The target is an HPt domain-containing protein from Hydrogenimonas, or possibly one domain of it: MGIRNRLERQFDYDIVDEFLDHFDVMTEVMEPTIISLEKEDVREEKINELFRIFHNIKSASSFLKLDRLHLLSELAEETMERLRENPDAVSEELIDWLLLVSDQFRSWYAEISGDGELEDINPKILLVPQIG

The starting design is a minibinder of 93 residues: GVARAIVERKGLSLDDVKDAHRPIAEFLEANHPDLAEEFAARVERDEDEGASDDEIRDHLVGFIDRSIDAAEDSGSQEAKDAAEKAKGVLESR

Backbone model:
Amino acid sequence: MGIRNRLERQFDYDIVDEFLDHFDVMTEVMEPTIISLEKEDVREEKINELFRIFHNIKSASSFLKLDRLHLLSELAEETMERLRENPDAVSEELIDWLLLVSDQFRSWYAEISGDGELEDINPKILLVPQIG
Amino acid sequence: GVARAIVERKGLSLDDVKDAHRPIAEFLEANHPDLAEEFAARVERDEDEGASDDEIRDHLVGFIDRSIDAAEDSGSQEAKDAAEKAKGVLESR
């Protein structure tokens, strides 16, 4: 009995389905949005988009008590907040870090959707790049 | 987080925080040696670029807090043990 089954025991099926549908979309758009940070003319727009994506994941994961998702989304949201205050801090290192974050969320989506178990956070993510 | 609260309450130094991060660094050396090397290089880079003791302490406190948070829900008892040792070092100072 995996994590999707446990969520469905605690919450309505419709709530879990809506979460997974939304999470799927957010993880699908995350990577191209991160890559777009390379382009100065859209950078501030894409920082705001990523902030909203991570904020939405944080809110949903808090409600569903998905502690790992909440931890990472909170870290990523805080990182986007700092970038919003200093967009010129975007670097190759930061983009690579955000891509690790994106990969982690995608893996967790697949694990929840397939009624598996959540893997631990990739420990490389714990080394957050400097901003400012 | 837990580490930041302790550090601020006690006014702990960079040296105290360096001591506290060591159990986590040892866990990384044993289980993720490439990551341990990257972390050590990052700290050395901060020092070489003239980061203040307060800046380096803040980075290490953040790392310790993130590690403690990750360990609480981890499937790894070794990670949990490292996090508990780090908290213990901070409390002992």

The site combines the target's C-terminal stretch, from about Asp120 to Gln130, with a helical surface bearing Asp67, Arg68, Leu71 and Leu75. Target leucines, including Leu126 and Leu127, give it a hydrophobic character, and charged residues such as Glu93 lie alongside. The binder meets it mainly with helices 3 and 4 and the adjoining loops. All structures and outcomes here come from computational prediction, and none is measured. Each mutation is in the binder, and each mutant is compared with the parent sequence, meaning the best design up to that point.

What happens with Ser74Asn, in the loop after helix 4? Predicted affinity falls. The serine forms a hydrogen bond with target Asp120, whereas the mutant cannot be placed reliably on the target. Asparagine can also donate hydrogen bonds, so the difficulty may lie in its larger size or different geometry.

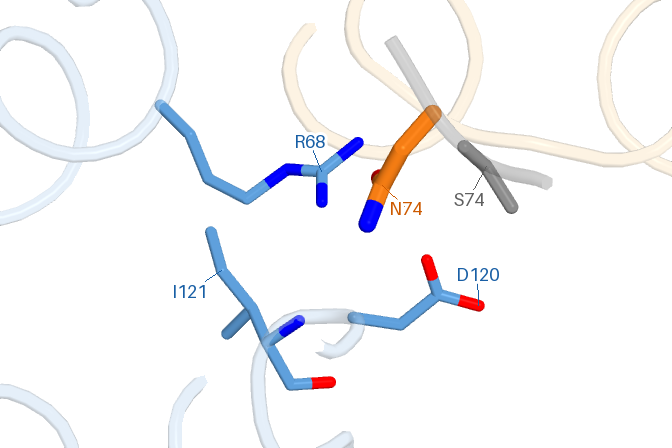
Ser74Asn beside target Arg68, Asp120 and Ile121, with the old side chain in gray, the new one in orange and target residues in blue. Dashes in these pictures mark polar contacts in a single prediction; some don't hold up in repeat predictions, and the text doesn't count them.

How does Phe39Tyr, in helix 3, compare? It is about level by the score, and the parent sequence stays. Both rings rest against target Leu127, which suggests that the added hydroxyl neither disturbs this contact nor contributes much.

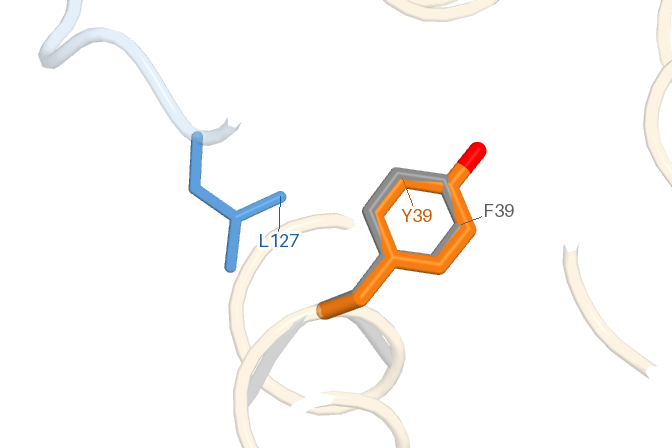
Phe39Tyr with target Leu127.

What does the neighboring mutation Glu38Met do? It makes the design far less likely to bind, by the model. The glutamate lies against target Leu127, and methionine might seem a natural partner for a leucine. Yet the model finds no dependable bound arrangement, leaving no new contacts to explain the loss.

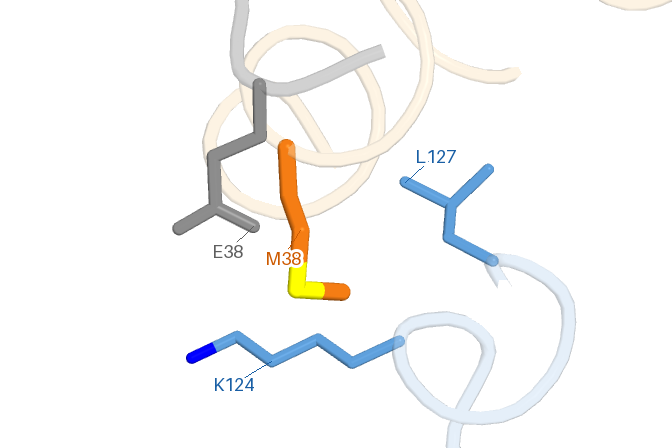
Glu38Met, overlaid on the parent's pose, with target Lys124 and Leu127.

Does Gly75Glu, which adds an acidic side chain to the loop after helix 4, make a difference? Predicted affinity is essentially unchanged, so glycine stays. Either residue makes a backbone hydrogen bond with target Asp120, and the glutamate picks up no further contact.

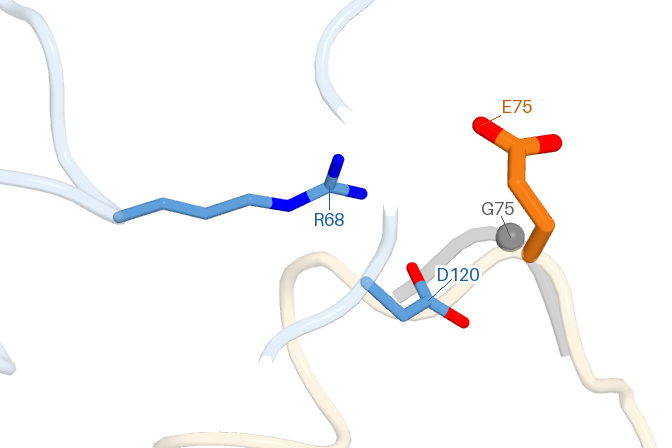
Gly75Glu near target Arg68 and Asp120.

What follows when Asp73Gln removes a charge at the end of helix 4? Predicted affinity falls sharply. The aspartate has a backbone hydrogen bond with target Arg68 but sits near the similarly charged Asp67, so a neutral residue could look attractive. The mutant's placement is uncertain, however. Perhaps having an acid near the arginine matters more than the repulsion.

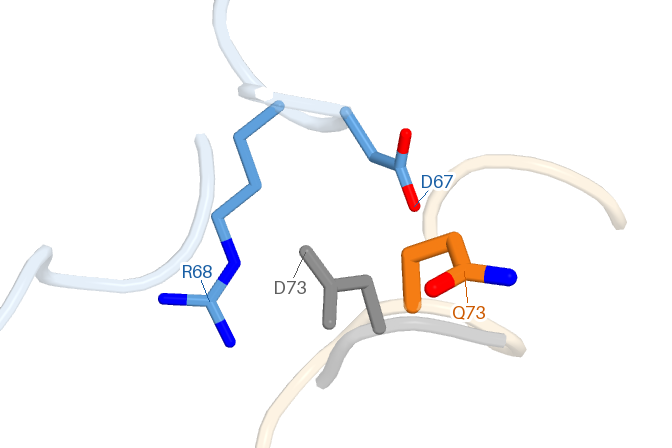
Asp73Gln, superimposed on the parent's pose, with target Asp67 and Arg68.

How does the loop respond to Ser74Asp? This mutant is far inferior by the score. The serine's hydrogen bond to target Asp120 gives way to a complex that the model cannot settle on. Two acids close together would plausibly repel, which may be why aspartate costs more here than asparagine.

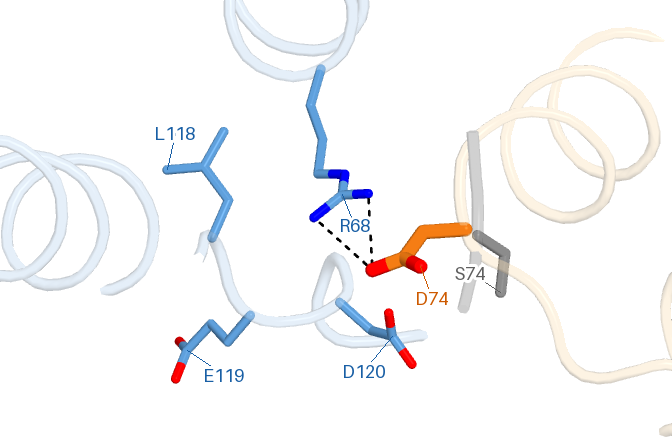
Ser74Asp among target Arg68, Leu118, Glu119 and Asp120.

What is the effect of Arg66Gln, in helix 4? Predicted affinity is much lower. The arginine lies against target Leu75, Leu126 and Val128 and forms a hydrogen bond with the Leu126 backbone, while the mutant has no trustworthy docked position. Glutamine may be too short to do both jobs.

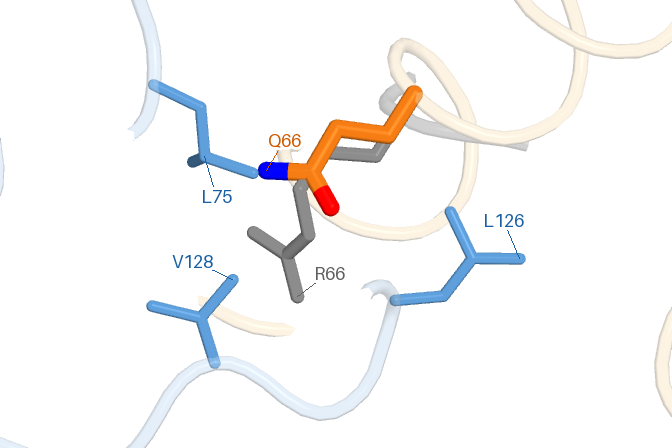
Arg66Gln with target Leu75, Leu126 and Val128.

And Ala70Phe, one turn along the same helix? Predicted affinity rises sharply, and this mutant becomes the parent sequence. Alanine reaches only target Leu126, whereas phenylalanine also meets Leu71, Leu75, Ile121 and Ile125. The ring appears to fill a hydrophobic pocket between the target's helical surface and its C-terminal stretch. Binder Asp73 also gains contact with target Leu71 and is no longer close to target Asp67.

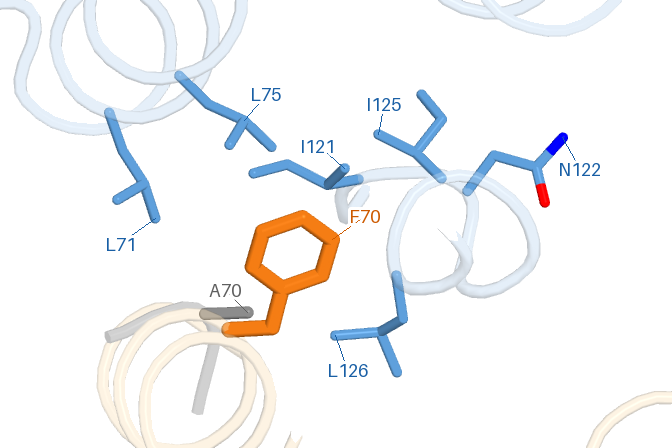
Ala70Phe among target Leu71, Leu75, Ile121, Asn122, Ile125 and Leu126.

Does Asp46Pro, in helix 3, matter? By the model, the mutant is much less likely to bind. The aspartate has no consistent target contact, and proline only grazes target Gln130. Although some contacts appear elsewhere, binder Leu35 loses target Leu127, and binder Arg42 and His59 lose hydrogen bonds to target Val128 and Gln130, respectively. Proline probably distorts the helix, with effects well beyond its own position.

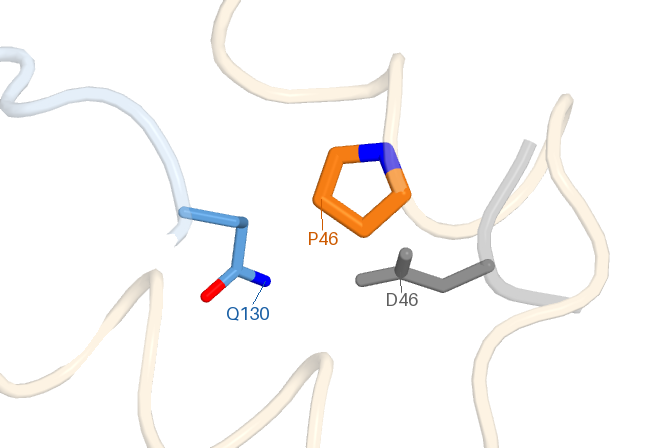
Asp46Pro near target Gln130.

What comes of Phe63Val, a smaller hydrophobic residue in helix 4? It is far inferior by the score. The phenylalanine leans on target Leu127, but valine makes no lasting contact. Binder Phe70 also loses target Leu75 and Ile125, so the larger residue at 63 may help seat the neighboring ring.

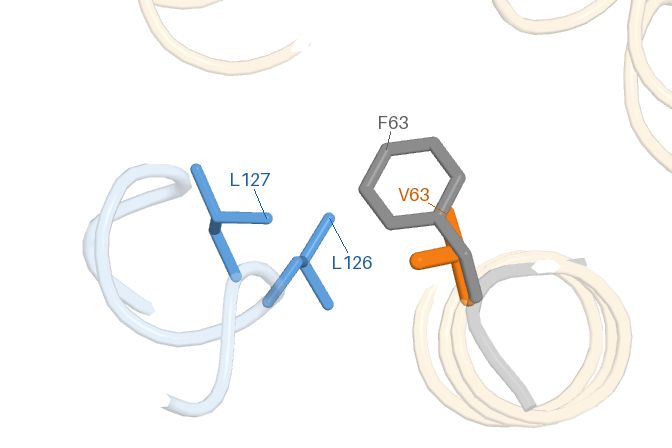
Phe63Val with target Leu126 and Leu127.

How does helix 4 take Arg66Pro? Predicted affinity is lower. The arginine's packing against target Leu75 and Val128 and its hydrogen bond to the Leu126 backbone are replaced by glancing contacts, and binder Phe70 loses target Leu75 and Ile125. As with glutamine, lost reach is a likely cause, and proline may also strain the helix.

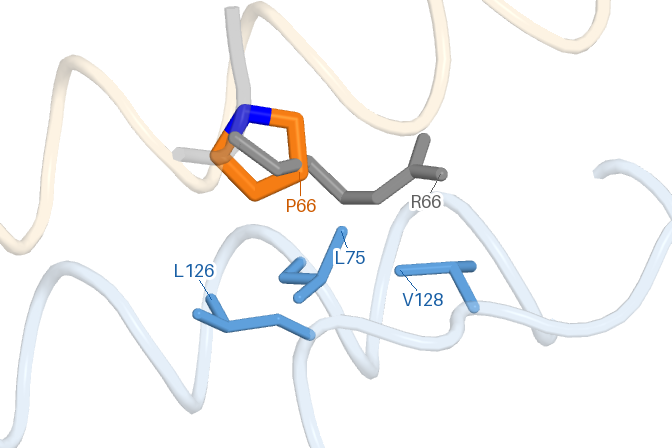
Arg66Pro beside target Leu75, Leu126 and Val128.

What does adding a hydroxyl through Phe70Tyr do? Predicted affinity falls steeply. Tyrosine keeps the contact with target Leu126 but loses Leu71, Leu75, Ile121 and Ile125. Burying a hydroxyl without a hydrogen-bond partner is costly, which could keep the ring out of the pocket.

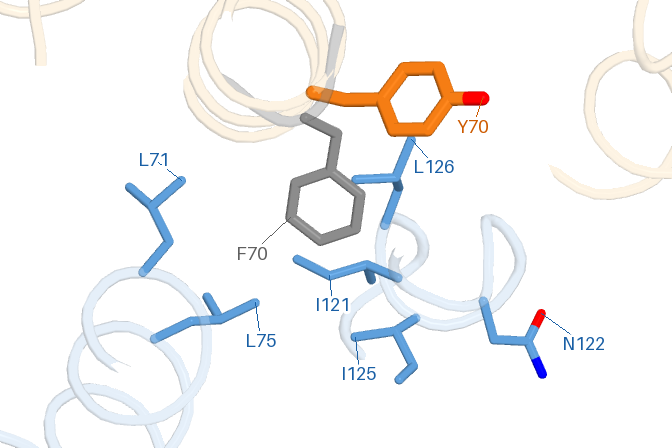
Phe70Tyr with target Leu71, Leu75, Ile121, Asn122, Ile125 and Leu126.

Where does Glu38Ser, in helix 3, leave the design? It is about as likely to bind, by the model, and glutamate is retained. Serine only brushes target Leu127, where glutamate packs, and binder Arg42 loses its hydrogen bond to that leucine's backbone. The packing from position 38 thus seems dispensable. Polarity may distinguish serine from methionine, though the two are tested in different parent sequences.

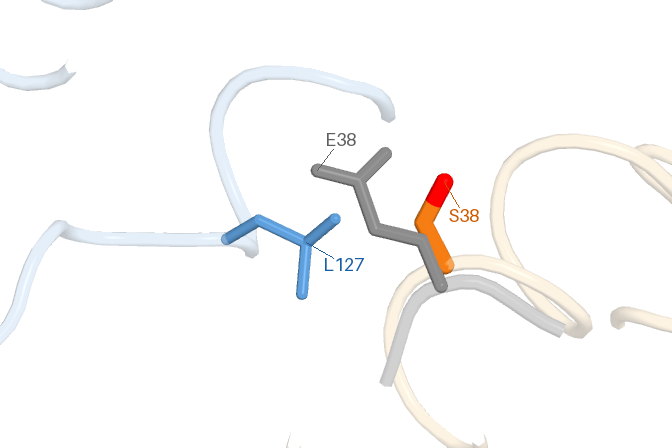
Glu38Ser next to target Leu127.

What about a larger ring in helix 4, with Phe70Trp? Predicted affinity is far lower. Tryptophan forms a hydrogen bond to the backbone of target Ile121 and touches Ile121, Pro123 and Leu126, but gives up Leu71, Leu75 and Ile125. It seems too bulky to sit where phenylalanine does.

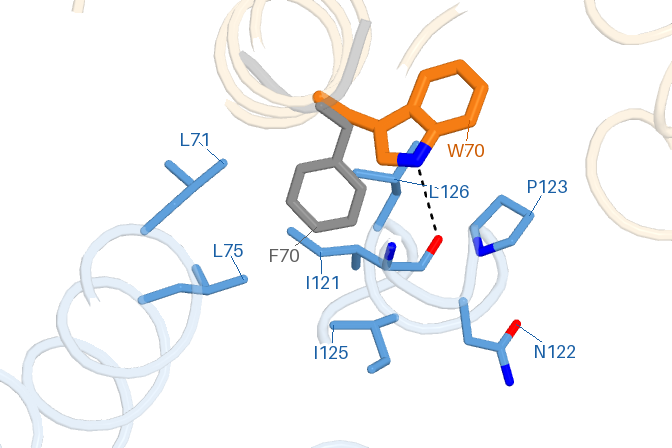
Phe70Trp amid target Leu71, Leu75, Ile121, Asn122, Pro123, Ile125 and Leu126.

How does the loop mutation Gly75Asp fare? It is superior by the score and joins Phe70 in the parent sequence. Glycine only skims target Arg68 and Asp120. Aspartate forms a salt bridge with Arg68, rests against Asp120 and makes a backbone hydrogen bond with it, while binder Ser74 regains its own bond to Asp120. These gains apparently outweigh bringing two acids together. Glutamate makes no such bridge, perhaps because of its length, or because its parent sequence lacks Phe70.

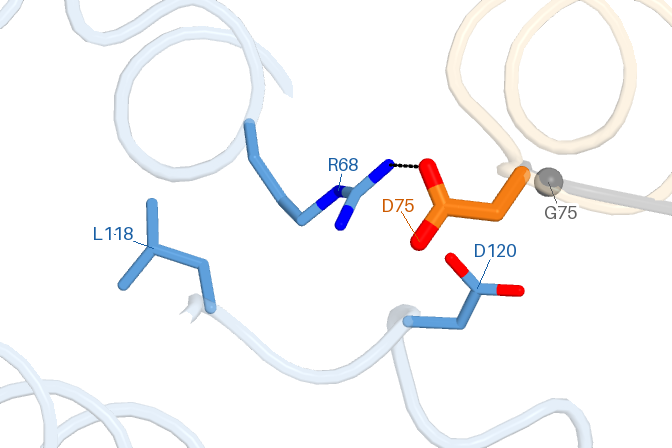
Gly75Asp with target Arg68, Leu118 and Asp120.

What results from Leu35Val, which shortens a side chain in helix 3? Predicted affinity rises, and valine is carried into the parent sequence. Both residues contact target Pro123, Lys124 and Leu127, and binder Phe63 loses its contact with Leu127. The contacts do not account for the improvement.

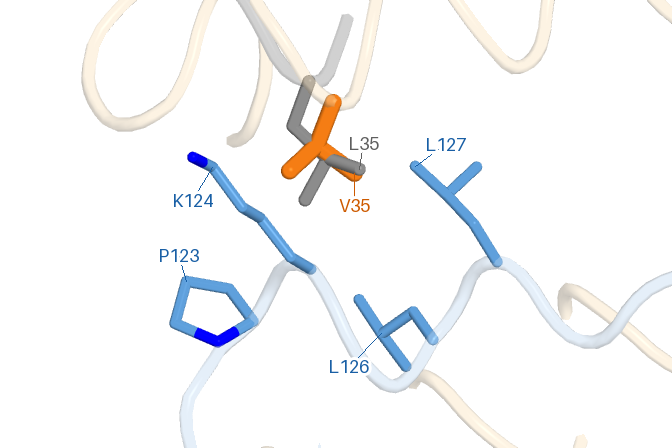
Leu35Val beside target Pro123, Lys124, Leu126 and Leu127.

How does Arg42Tyr, also in helix 3, turn out? The mutant is less likely to bind, by the model, so arginine stays. It forms a salt bridge with target Glu93, lies against Leu127 and makes hydrogen bonds to the backbones of Leu127 and Val128. Tyrosine keeps only the Val128 bond, and extra packing by binder Phe63 and Arg66 does not appear to compensate.

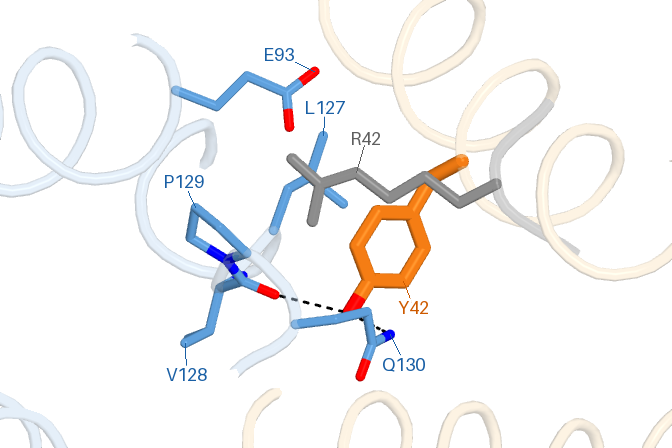
Arg42Tyr with target Glu93, Leu127, Val128, Pro129 and Gln130.

The best design overall carries Leu35Val, Ala70Phe and Gly75Asp, and its predicted affinity is far higher than that of the start: GVARAIVERKGLSLDDVKDAHRPIAEFLEANHPDVAEEFAARVERDEDEGASDDEIRDHLVGFIDRSIDFAEDSDSQEAKDAAEKAKGVLESR

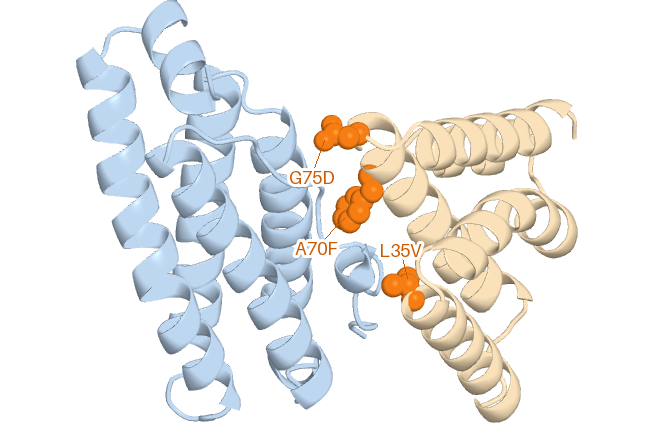
The whole final complex, with the target in pale blue, the binder in pale orange and the side chains that differ from the start as orange spheres.

Against this target, the predictions favor above all a phenylalanine at binder position 70, set among target Leu71, Leu75, Ile121, Ile125 and Leu126. Alanine appears too small there, tyrosine too polar and tryptophan too large. Along the target's C-terminal stretch, they favor phenylalanine over valine at binder position 63 and valine over leucine at 35, while 39 accepts phenylalanine or tyrosine. Arginines are preferred at binder positions 42 and 66, where they combine packing with hydrogen bonds to the target backbone, and Arg42 also pairs with target Glu93.

Near target Arg68 and Asp120, the predictions favor aspartates at binder positions 73 and 75, both forming salt bridges with Arg68 in the final model, and a serine between them bonding to Asp120. They weigh against glutamine at binder position 73, asparagine or aspartate at 74, methionine at 38, and proline at helical positions 46 and 66, even though the original residue at 46 makes no consistent contact with the target.